# Nanobody against the DNA polymerase III alpha subunit

The target is the DNA polymerase III alpha subunit from Oscillospiraceae, the catalytic subunit of the bacterial replicative polymerase; the chain used may be only one domain of it. The binder is a nanobody of 124 residues. All binding outcomes here are predictions, derived from computed models of the two proteins together, and nothing has been measured. Residues are counted sequentially along each chain, not by an antibody scheme.

Target sequence: MMLDKLPGTALDFDERGASNAFSVIAPILDATGGLTLSQLATLTGLEGSTIQNWIKRGWVAPTVGKKYGERQVVRIMLINILRGTIKLEDIARLMEYINGEVDDLSDDIMHDTELYNLMCQMLTAMTRDNLHSREEIDEEIEKRLDRSFEGENRKRLRRVLLIMILGYRASYYRRMAENEFAELEYEY

Starting binder sequence: QVKLEESGGGSVQTGGSLRLTCAASGRLSKDYIMGWFRQAPGKEREFVSGIDWDLGNTGYADSVKGRFTISRDNAKNTVDLQMNSLKPEDTAIYYCAAFVFTREGTPRHTLLYWGQGTQVTVSS

Structure prediction before any mutation:
Amino acid sequence: MMLDKLPGTALDFDERGASNAFSVIAPILDATGGLTLSQLATLTGLEGSTIQNWIKRGWVAPTVGKKYGERQVVRIMLINILRGTIKLEDIARLMEYINGEVDDLSDDIMHDTELYNLMCQMLTAMTRDNLHSREEIDEEIEKRLDRSFEGENRKRLRRVLLIMILGYRASYYRRMAENEFAELEYEY
Amino acid sequence: QVKLEESGGGSVQTGGSLRLTCAASGRLSKDYIMGWFRQAPGKEREFVSGIDWDLGNTGYADSVKGRFTISRDNAKNTVDLQMNSLKPEDTAIYYCAAFVFTREGTPRHTLLYWGQGTQVTVSS
């Protein structure tokens, strides 16, 4: 599976910064106050109305002003990756699963930006190494997940990462099949 | 296609000043965010400063705040980084970057462009 765009976006994937591509974007967002709705729609390939609806439904944190900061952008990108395969309500539940409630279990769970960057690193490595089986994916997750994550938090992160990787790949193959079908229609 | 070309790098003593310029050429929609990054030997590339071209919002990394100033010149399609009170820690290759959001009437997408980099060396 070849990665030619930053997952969840229409941004070309630059090999010089491939493993940490969002880490380039995030500081610029912070420094300039975020993206406008038009810029975010262009980045993600989503309609502005779709983005606004996700905020209205509570799946993305509301903005303070008219611009979308790192928190909103990353969450939208994560939803955009999975929405072709997993229902939006279930994506929201998945995100709550790793963030938990306010109590102690939520204190050590990974932020959306860290989760996104880790997923991108894994997708890059698995594409380079041609890893496909669930067992190979599990091994890659275990290899990359920081040893400081233990117990229940580690179990949750492993399951979420597995679901995200499988969801991304399912969406990728679905788009390939749809594209091949579209080629048939032009021939007839 | 957009091309970015940095200039103004060089060697300077501690406390000195340099002005970097990034010239953007090619098809520009004015809907872009530009920034400066730097990379010292053996370290990861780090953010220095950024500017939203249309809105004019600017920002800086904490390590350079108060010493560096980013500005734009609409007529020349350039972004400048004025670097004052330079320290040996500022020694690095400085890269210009641009996130370009395509115009209406072309396929919508975001493109990330990098310059080739310019060396800044600050001696003690």

The modeled site on the target combines helix residues (Val24 to Thr32, Ser38 to Leu43) with loop residues such as Leu11, Asp12, Leu35 and Lys67. Much of it is greasy, with a few polar or charged points. In the starting design, the binder's framework residues Phe37 and Phe47 and its CDR1 residue Ile33 lie against target Ile28, and Asp31 hydrogen-bonds Gln39. In CDR2, Asp52 forms a salt bridge with target Lys67, Asn57 packs against Thr32, and the backbone of Gly59 hydrogen-bonds the backbone of Ala31. In CDR3, Phe99 sits on Ile25 and Ile28, Phe101 on Gln39 and Thr42, and Thr110 on Leu11 and Leu43. This design is the first incumbent.

## 1. Threonine 58 to serine, leucine 111 to lysine

Thr58, in CDR2, only grazes target Ala31. Leu111, late in CDR3, has light contact with target Leu11 and Asp12. The double mutant is computed to be favorable, clearly ahead of the start, and becomes the incumbent with both replacements. The new side chains touch the same residues just as lightly, while Phe99 gains Leu11 and gives up Ile28. A positive lysine near the negative Asp12 probably suits this spot better than leucine, though the pair is not separated.

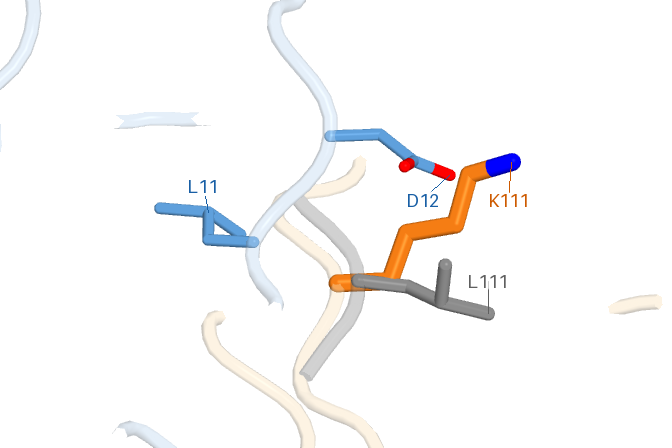
Close-up of leucine 111 to lysine, with the old side chain in gray, the new one in orange, and target Leu11 and Asp12 in blue. Here and below, any dashes link polar atoms that lie close in one sampled model; a bond that most other predictions lack is treated as absent in the text.

## 2. Phenylalanine 101 to tryptophan, lysine 111 to tryptophan

In the incumbent, Phe101 in CDR3 packs against target Leu35, Gln39 and Thr42, and Lys111 lies lightly beside Leu11 and Asp12. Together, these replacements are predicted to be badly damaging, and the incumbent stays. Trp101 keeps the old contacts and adds Ile28, and Trp111 reaches Pro27 and Ile28, but the whole binder shifts and Ile33 loses Ile28. Perhaps two such bulky rings cannot be seated without disturbing their neighbors; which one matters more is unknown.

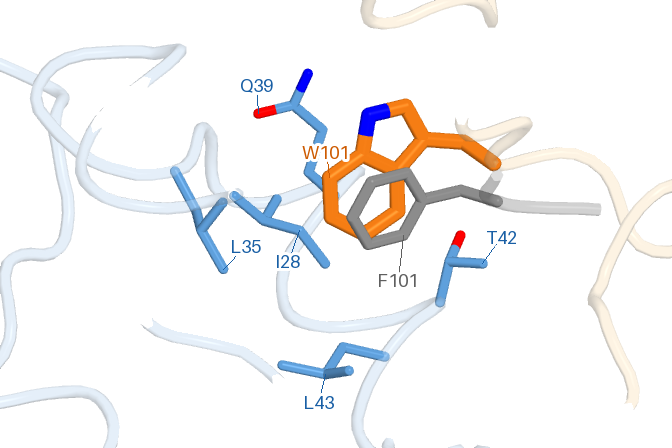
Close-up of phenylalanine 101 to tryptophan, with target Ile28, Leu35, Gln39, Thr42 and Leu43.

## 3. Glycine 59 to leucine, phenylalanine 101 to aspartate

Gly59, in CDR2, contributes its backbone hydrogen bond to the backbone of target Ala31; Phe101 covers Leu35, Gln39 and Thr42. This mutant is computed to be highly unfavorable and is dropped. The model gives no placement reliable enough to read new contacts from. A charged, smaller aspartate is likely a poor stand-in for an aromatic ring beside Leu35, but the leucine at 59 may share the blame.

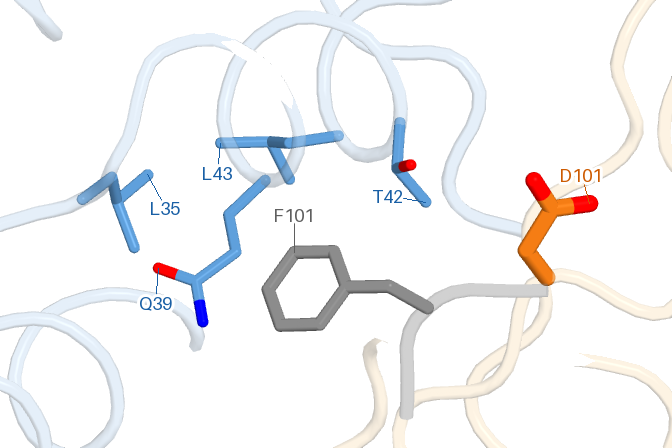
Close-up of phenylalanine 101 to aspartate, with target Leu35, Gln39, Thr42 and Leu43.

## 4. Glycine 50 to glutamine, asparagine 57 to serine

Both positions are in CDR2 and face target Thr32. Gly50 just brushes it, while Asn57 packs against it and uses its side chain to hydrogen-bond its backbone. Making both replacements is predicted to be severely damaging, so the incumbent is unchanged. No dependable arrangement emerges for the new side chains. Serine is shorter than asparagine and may not reach Thr32 as well, yet the larger side chain at 50 could equally be responsible.

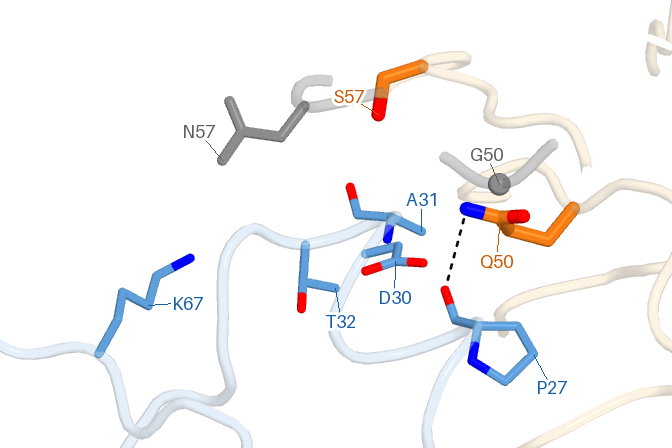
Close-up of glycine 50 to glutamine and asparagine 57 to serine, with target Pro27, Asp30, Ala31, Thr32 and Lys67.

## 5. Glycine 59 to phenylalanine

Here Gly59, with its backbone link to target Ala31, is replaced on its own. The change is computed to be strongly unfavorable, and glycine remains. Phe59 does pack against Ile28, Ala31 and Thr32, and Lys111 now pairs with Asp12. However, the Ala31 hydrogen bond disappears, as do Asp52's salt bridge with Lys67 and Asn57's packing on Thr32. The likely reading is that a large ring where there was no side chain displaces the rest of CDR2.

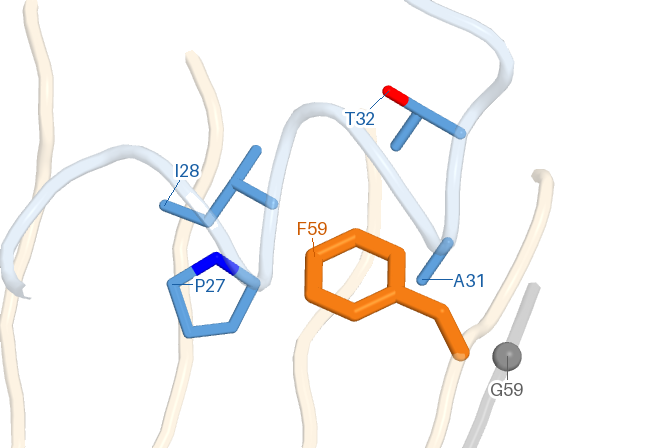
Close-up of glycine 59 to phenylalanine, with target Pro27, Ile28, Ala31 and Thr32.

## 6. Phenylalanine 101 to histidine

Phe101 again starts out packed against target Leu35, Gln39 and Thr42, and this time it is the only residue altered. Histidine is predicted to be very damaging here, and the mutant is set aside. Its modeled position is too uncertain to describe contacts. Histidine is still aromatic but more polar, which probably fits less well beside Leu35.

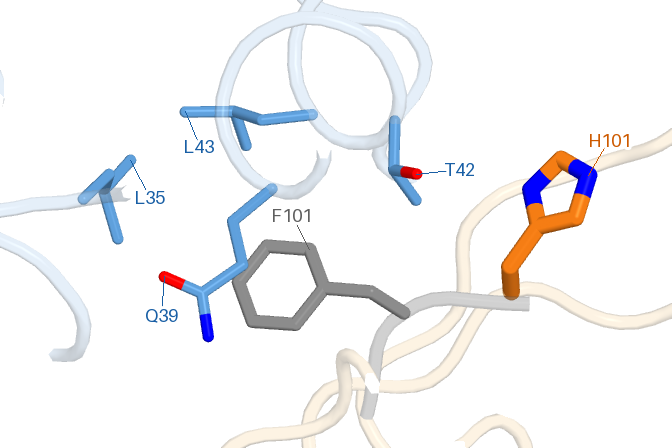
Close-up of phenylalanine 101 to histidine, with target Leu35, Gln39, Thr42 and Leu43.

## 7. Asparagine 57 to glycine, arginine 108 to isoleucine

Asn57 holds target Thr32 through packing and a side-chain hydrogen bond to its backbone. Arg108, in CDR3, lies loosely near Ala10 and Thr42. The combination is computed to be unfavorable, by a plain margin, and the incumbent stands. Ile108 now packs against Thr42, but Gly57 hardly meets Thr32. Glycine has no side chain with which to hold Thr32, a plausible cost, though the mutant does not isolate it.

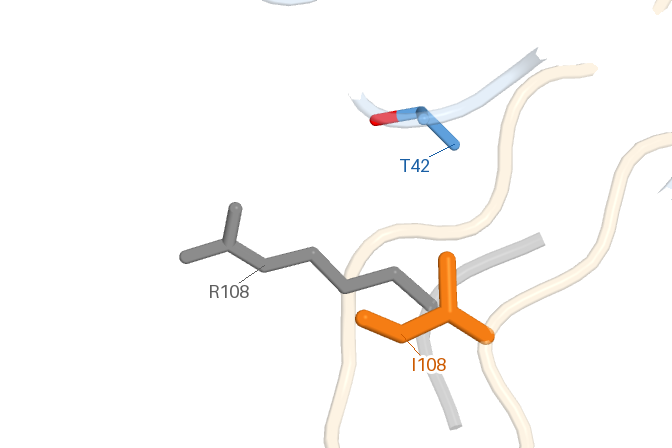
Close-up of arginine 108 to isoleucine, with target Thr42.

## 8. Glycine 59 to leucine

This replacement puts leucine alone at position 59, where the glycine backbone bonds to that of target Ala31. It is predicted to be damaging, plainly though not drastically, and is not kept. Leu59 packs against Thr32, but the Ala31 hydrogen bond is gone. Ile33 loses Ile28, and Phe37 trades Val24 and Ile28 for Pro27. As a bulky side chain, leucine seems to unsettle the surrounding fit.

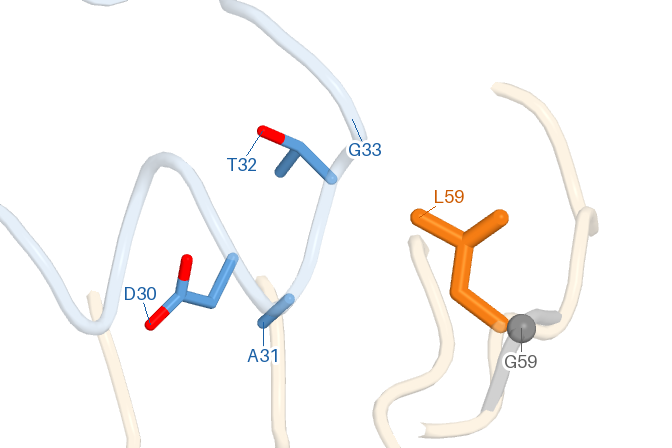
Close-up of glycine 59 to leucine, the old binder laid onto the new pose, with target Asp30, Ala31, Thr32 and Gly33.

## 9. Glycine 59 to alanine, threonine 110 to lysine

Gly59 keeps its backbone contact with Ala31 in the incumbent. Thr110, in CDR3, packs against target Leu11 and Leu43, and its side chain hydrogen-bonds the backbone of Leu43. With both replaced, the mutant is computed to be deeply unfavorable and goes no further. Its interface cannot be read with confidence. A long, charged lysine is probably ill suited to the space beside two leucines, but alanine's share is unresolved.

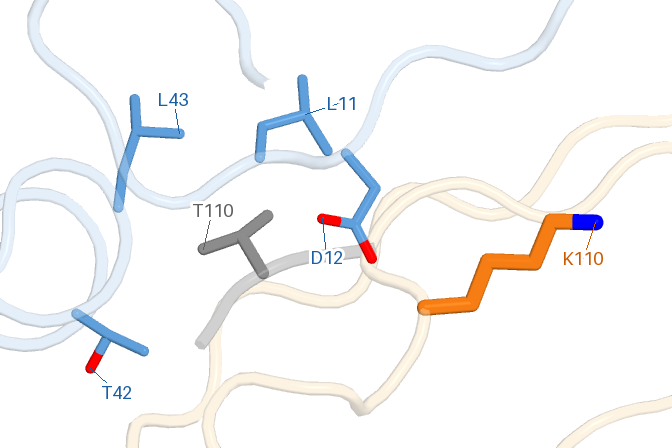
Close-up of threonine 110 to lysine, the variant laid onto the earlier design's pose, with target Leu11, Asp12, Thr42 and Leu43.

## 10. Phenylalanine 99 to leucine, phenylalanine 101 to leucine

These CDR3 aromatics cover neighboring patches: Phe99 on target Leu11 and Ile25, Phe101 on Leu35, Gln39 and Thr42. The double replacement is predicted to be tolerated, with essentially no change, so the incumbent is retained. Leu99 keeps only Leu11, while Leu101 swaps Leu35 for Leu43. Arg103 loses a hydrogen bond to Ser38, but Thr110 gains Ala10 and Leu112 gains Val24. Leucine is also greasy, which may be why the exchange costs so little.

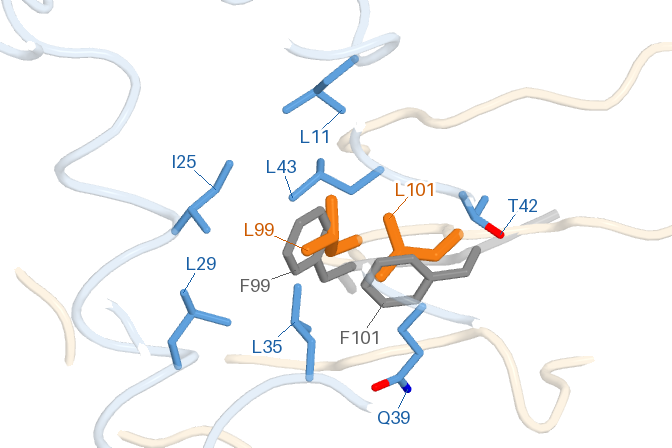
Close-up of phenylalanine 99 and phenylalanine 101, both to leucine, with target Leu11, Ile25, Leu29, Leu35, Gln39, Thr42 and Leu43.

## 11. Serine 58 to valine, leucine 112 to aspartate

Ser58 skims target Ala31, and Leu112, near the end of CDR3, has slight contact with Leu11 and Val24. Changing both is computed to be extremely unfavorable; the incumbent keeps serine and leucine. The new contacts cannot be assigned. Aspartate brings a negative charge to a greasy spot, a likely problem, although valine 58 is not ruled out as a contributor.

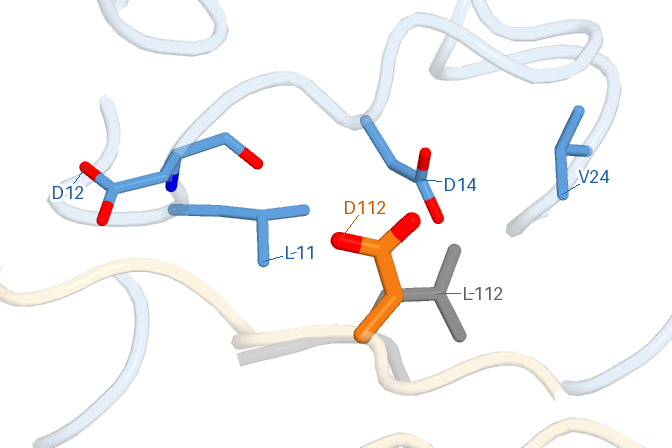
Close-up of leucine 112 to aspartate, the variant laid onto the earlier design's pose, with target Leu11, Asp12, Asp14 and Val24.

## 12. Isoleucine 33 to leucine

Ile33, in CDR1, packs against target Ile28. Replacing it alone is predicted to be advantageous by a clear margin, and leucine 33 joins the incumbent. Leu33 rests on the same Ile28, while Phe99 adds Val24 and Ile28 and Phe101 lets go of Leu35. Leucine is just as greasy but shaped differently, which may let Phe99 settle more fully.

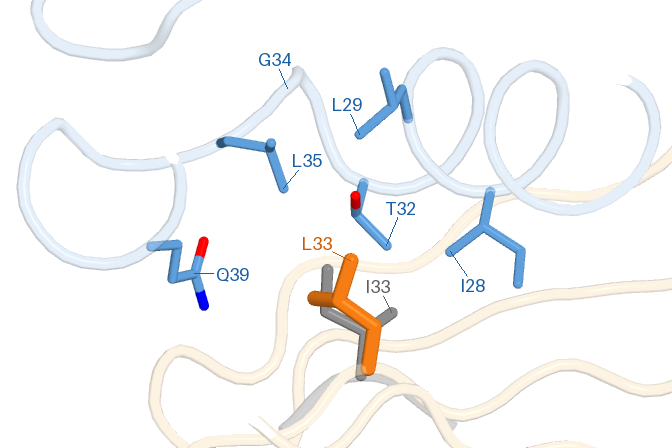
Close-up of isoleucine 33 to leucine, with target Ile28, Leu29, Thr32, Gly34, Leu35 and Gln39.

## 13. Leucine 33 to glycine, aspartate 52 to proline

The new Leu33 covers target Ile28. Asp52, in CDR2, packs against Thr32 and forms the salt bridge with Lys67. Losing both side chains is computed to be heavily unfavorable, and the incumbent is untouched. The model offers no firm view of what replaces them. Glycine cannot cover Ile28 and proline cannot pair with Lys67, so either loss could plausibly hurt.

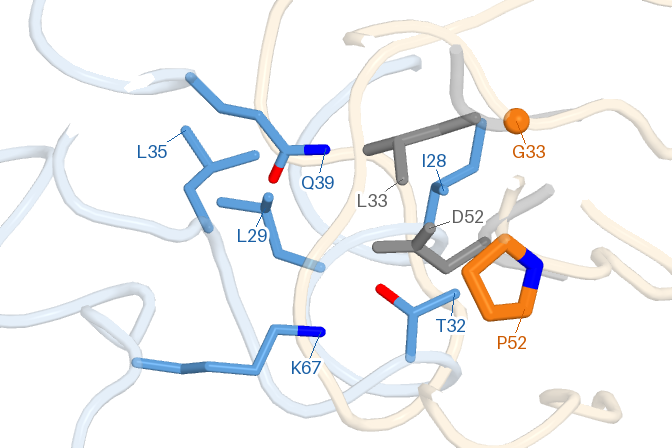
Close-up of leucine 33 to glycine and aspartate 52 to proline, the variant laid onto the earlier design's pose, with target Ile28, Leu29, Thr32, Leu35, Gln39 and Lys67.

## 14. Proline 107 to valine

Pro107, in CDR3, has no lasting contact with the target. Valine there is predicted to be neutral, and the incumbent keeps proline. Val107 makes no steady contact either. Elsewhere, Arg103 gains packing and a hydrogen bond with Thr42, while Asn57 loses its hydrogen bond to the backbone of Thr32. A position away from the target plausibly has little direct influence.

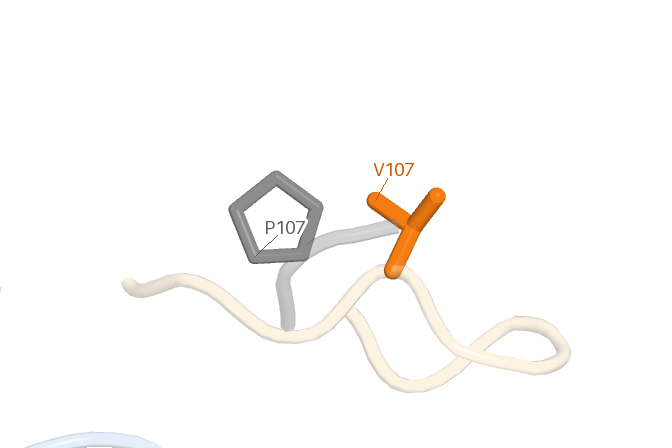
Close-up of proline 107 to valine, where no target residue is close enough to be drawn.

## 15. Glycine 50 to histidine, threonine 110 to serine

Gly50 passes close to target Ala31 and Thr32, and Thr110 holds Leu11 and Leu43 as before. The paired replacement is computed to be sharply unfavorable and is discarded. Where the new side chains would sit remains unclear. Histidine is far larger than glycine and may crowd CDR2, but serine's effect cannot be told apart from it.

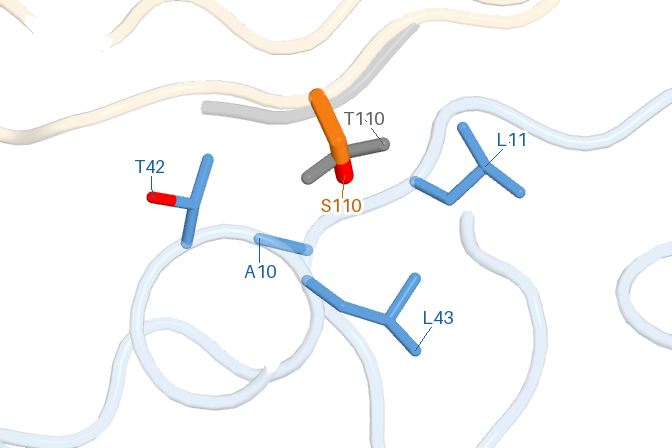
Close-up of threonine 110 to serine, with target Ala10, Leu11, Thr42 and Leu43.

## The best design

The best design is the incumbent from mutant 12: the start with serine 58, lysine 111 and leucine 33. It is predicted to be far better than the start, and its modeled interface is held with moderate confidence. Lys111 now forms a salt bridge with target Asp12, and Leu112 packs against Val24.

Final binder sequence: QVKLEESGGGSVQTGGSLRLTCAASGRLSKDYLMGWFRQAPGKEREFVSGIDWDLGNSGYADSVKGRFTISRDNAKNTVDLQMNSLKPEDTAIYYCAAFVFTREGTPRHTKLYWGQGTQVTVSS

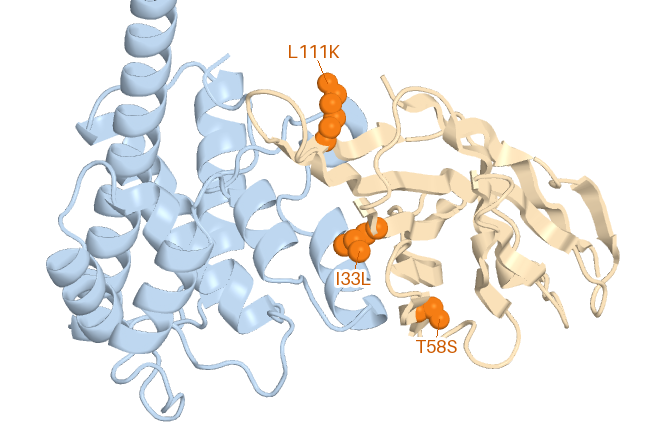
The whole final complex, with the target in pale blue, the binder in pale orange, and the side chains that differ from the start as orange spheres.

## What this target wants from a binder

The predictions favor a greasy core over the target's helices. Position 33 does best with leucine against Ile28, and positions 99 and 101 accept phenylalanine or leucine. At 101, histidine alone is strongly disfavored; aspartate and tryptophan also fare badly, but only in pairs.

CDR2 appears to need a close fit. Glycine 59 is the best-supported choice, since leucine and phenylalanine each do worse alone. Keeping glycine 50, asparagine 57 and aspartate 52 is also favored, more tentatively, because their replacements were tested only in combination. Asparagine serves Thr32, and aspartate answers the positive Lys67.

At the end of CDR3, a positive residue at 111 suits Asp12, threonine at 110 suits the leucines and the backbone of Leu43, and a greasy residue at 112 suits Val24. The evidence for all three comes from paired changes. What the models advise against is bulk at position 59, polarity at 101 and, less certainly, a negative charge at 112. Position 107 looks freer to vary, judging by the one replacement tried.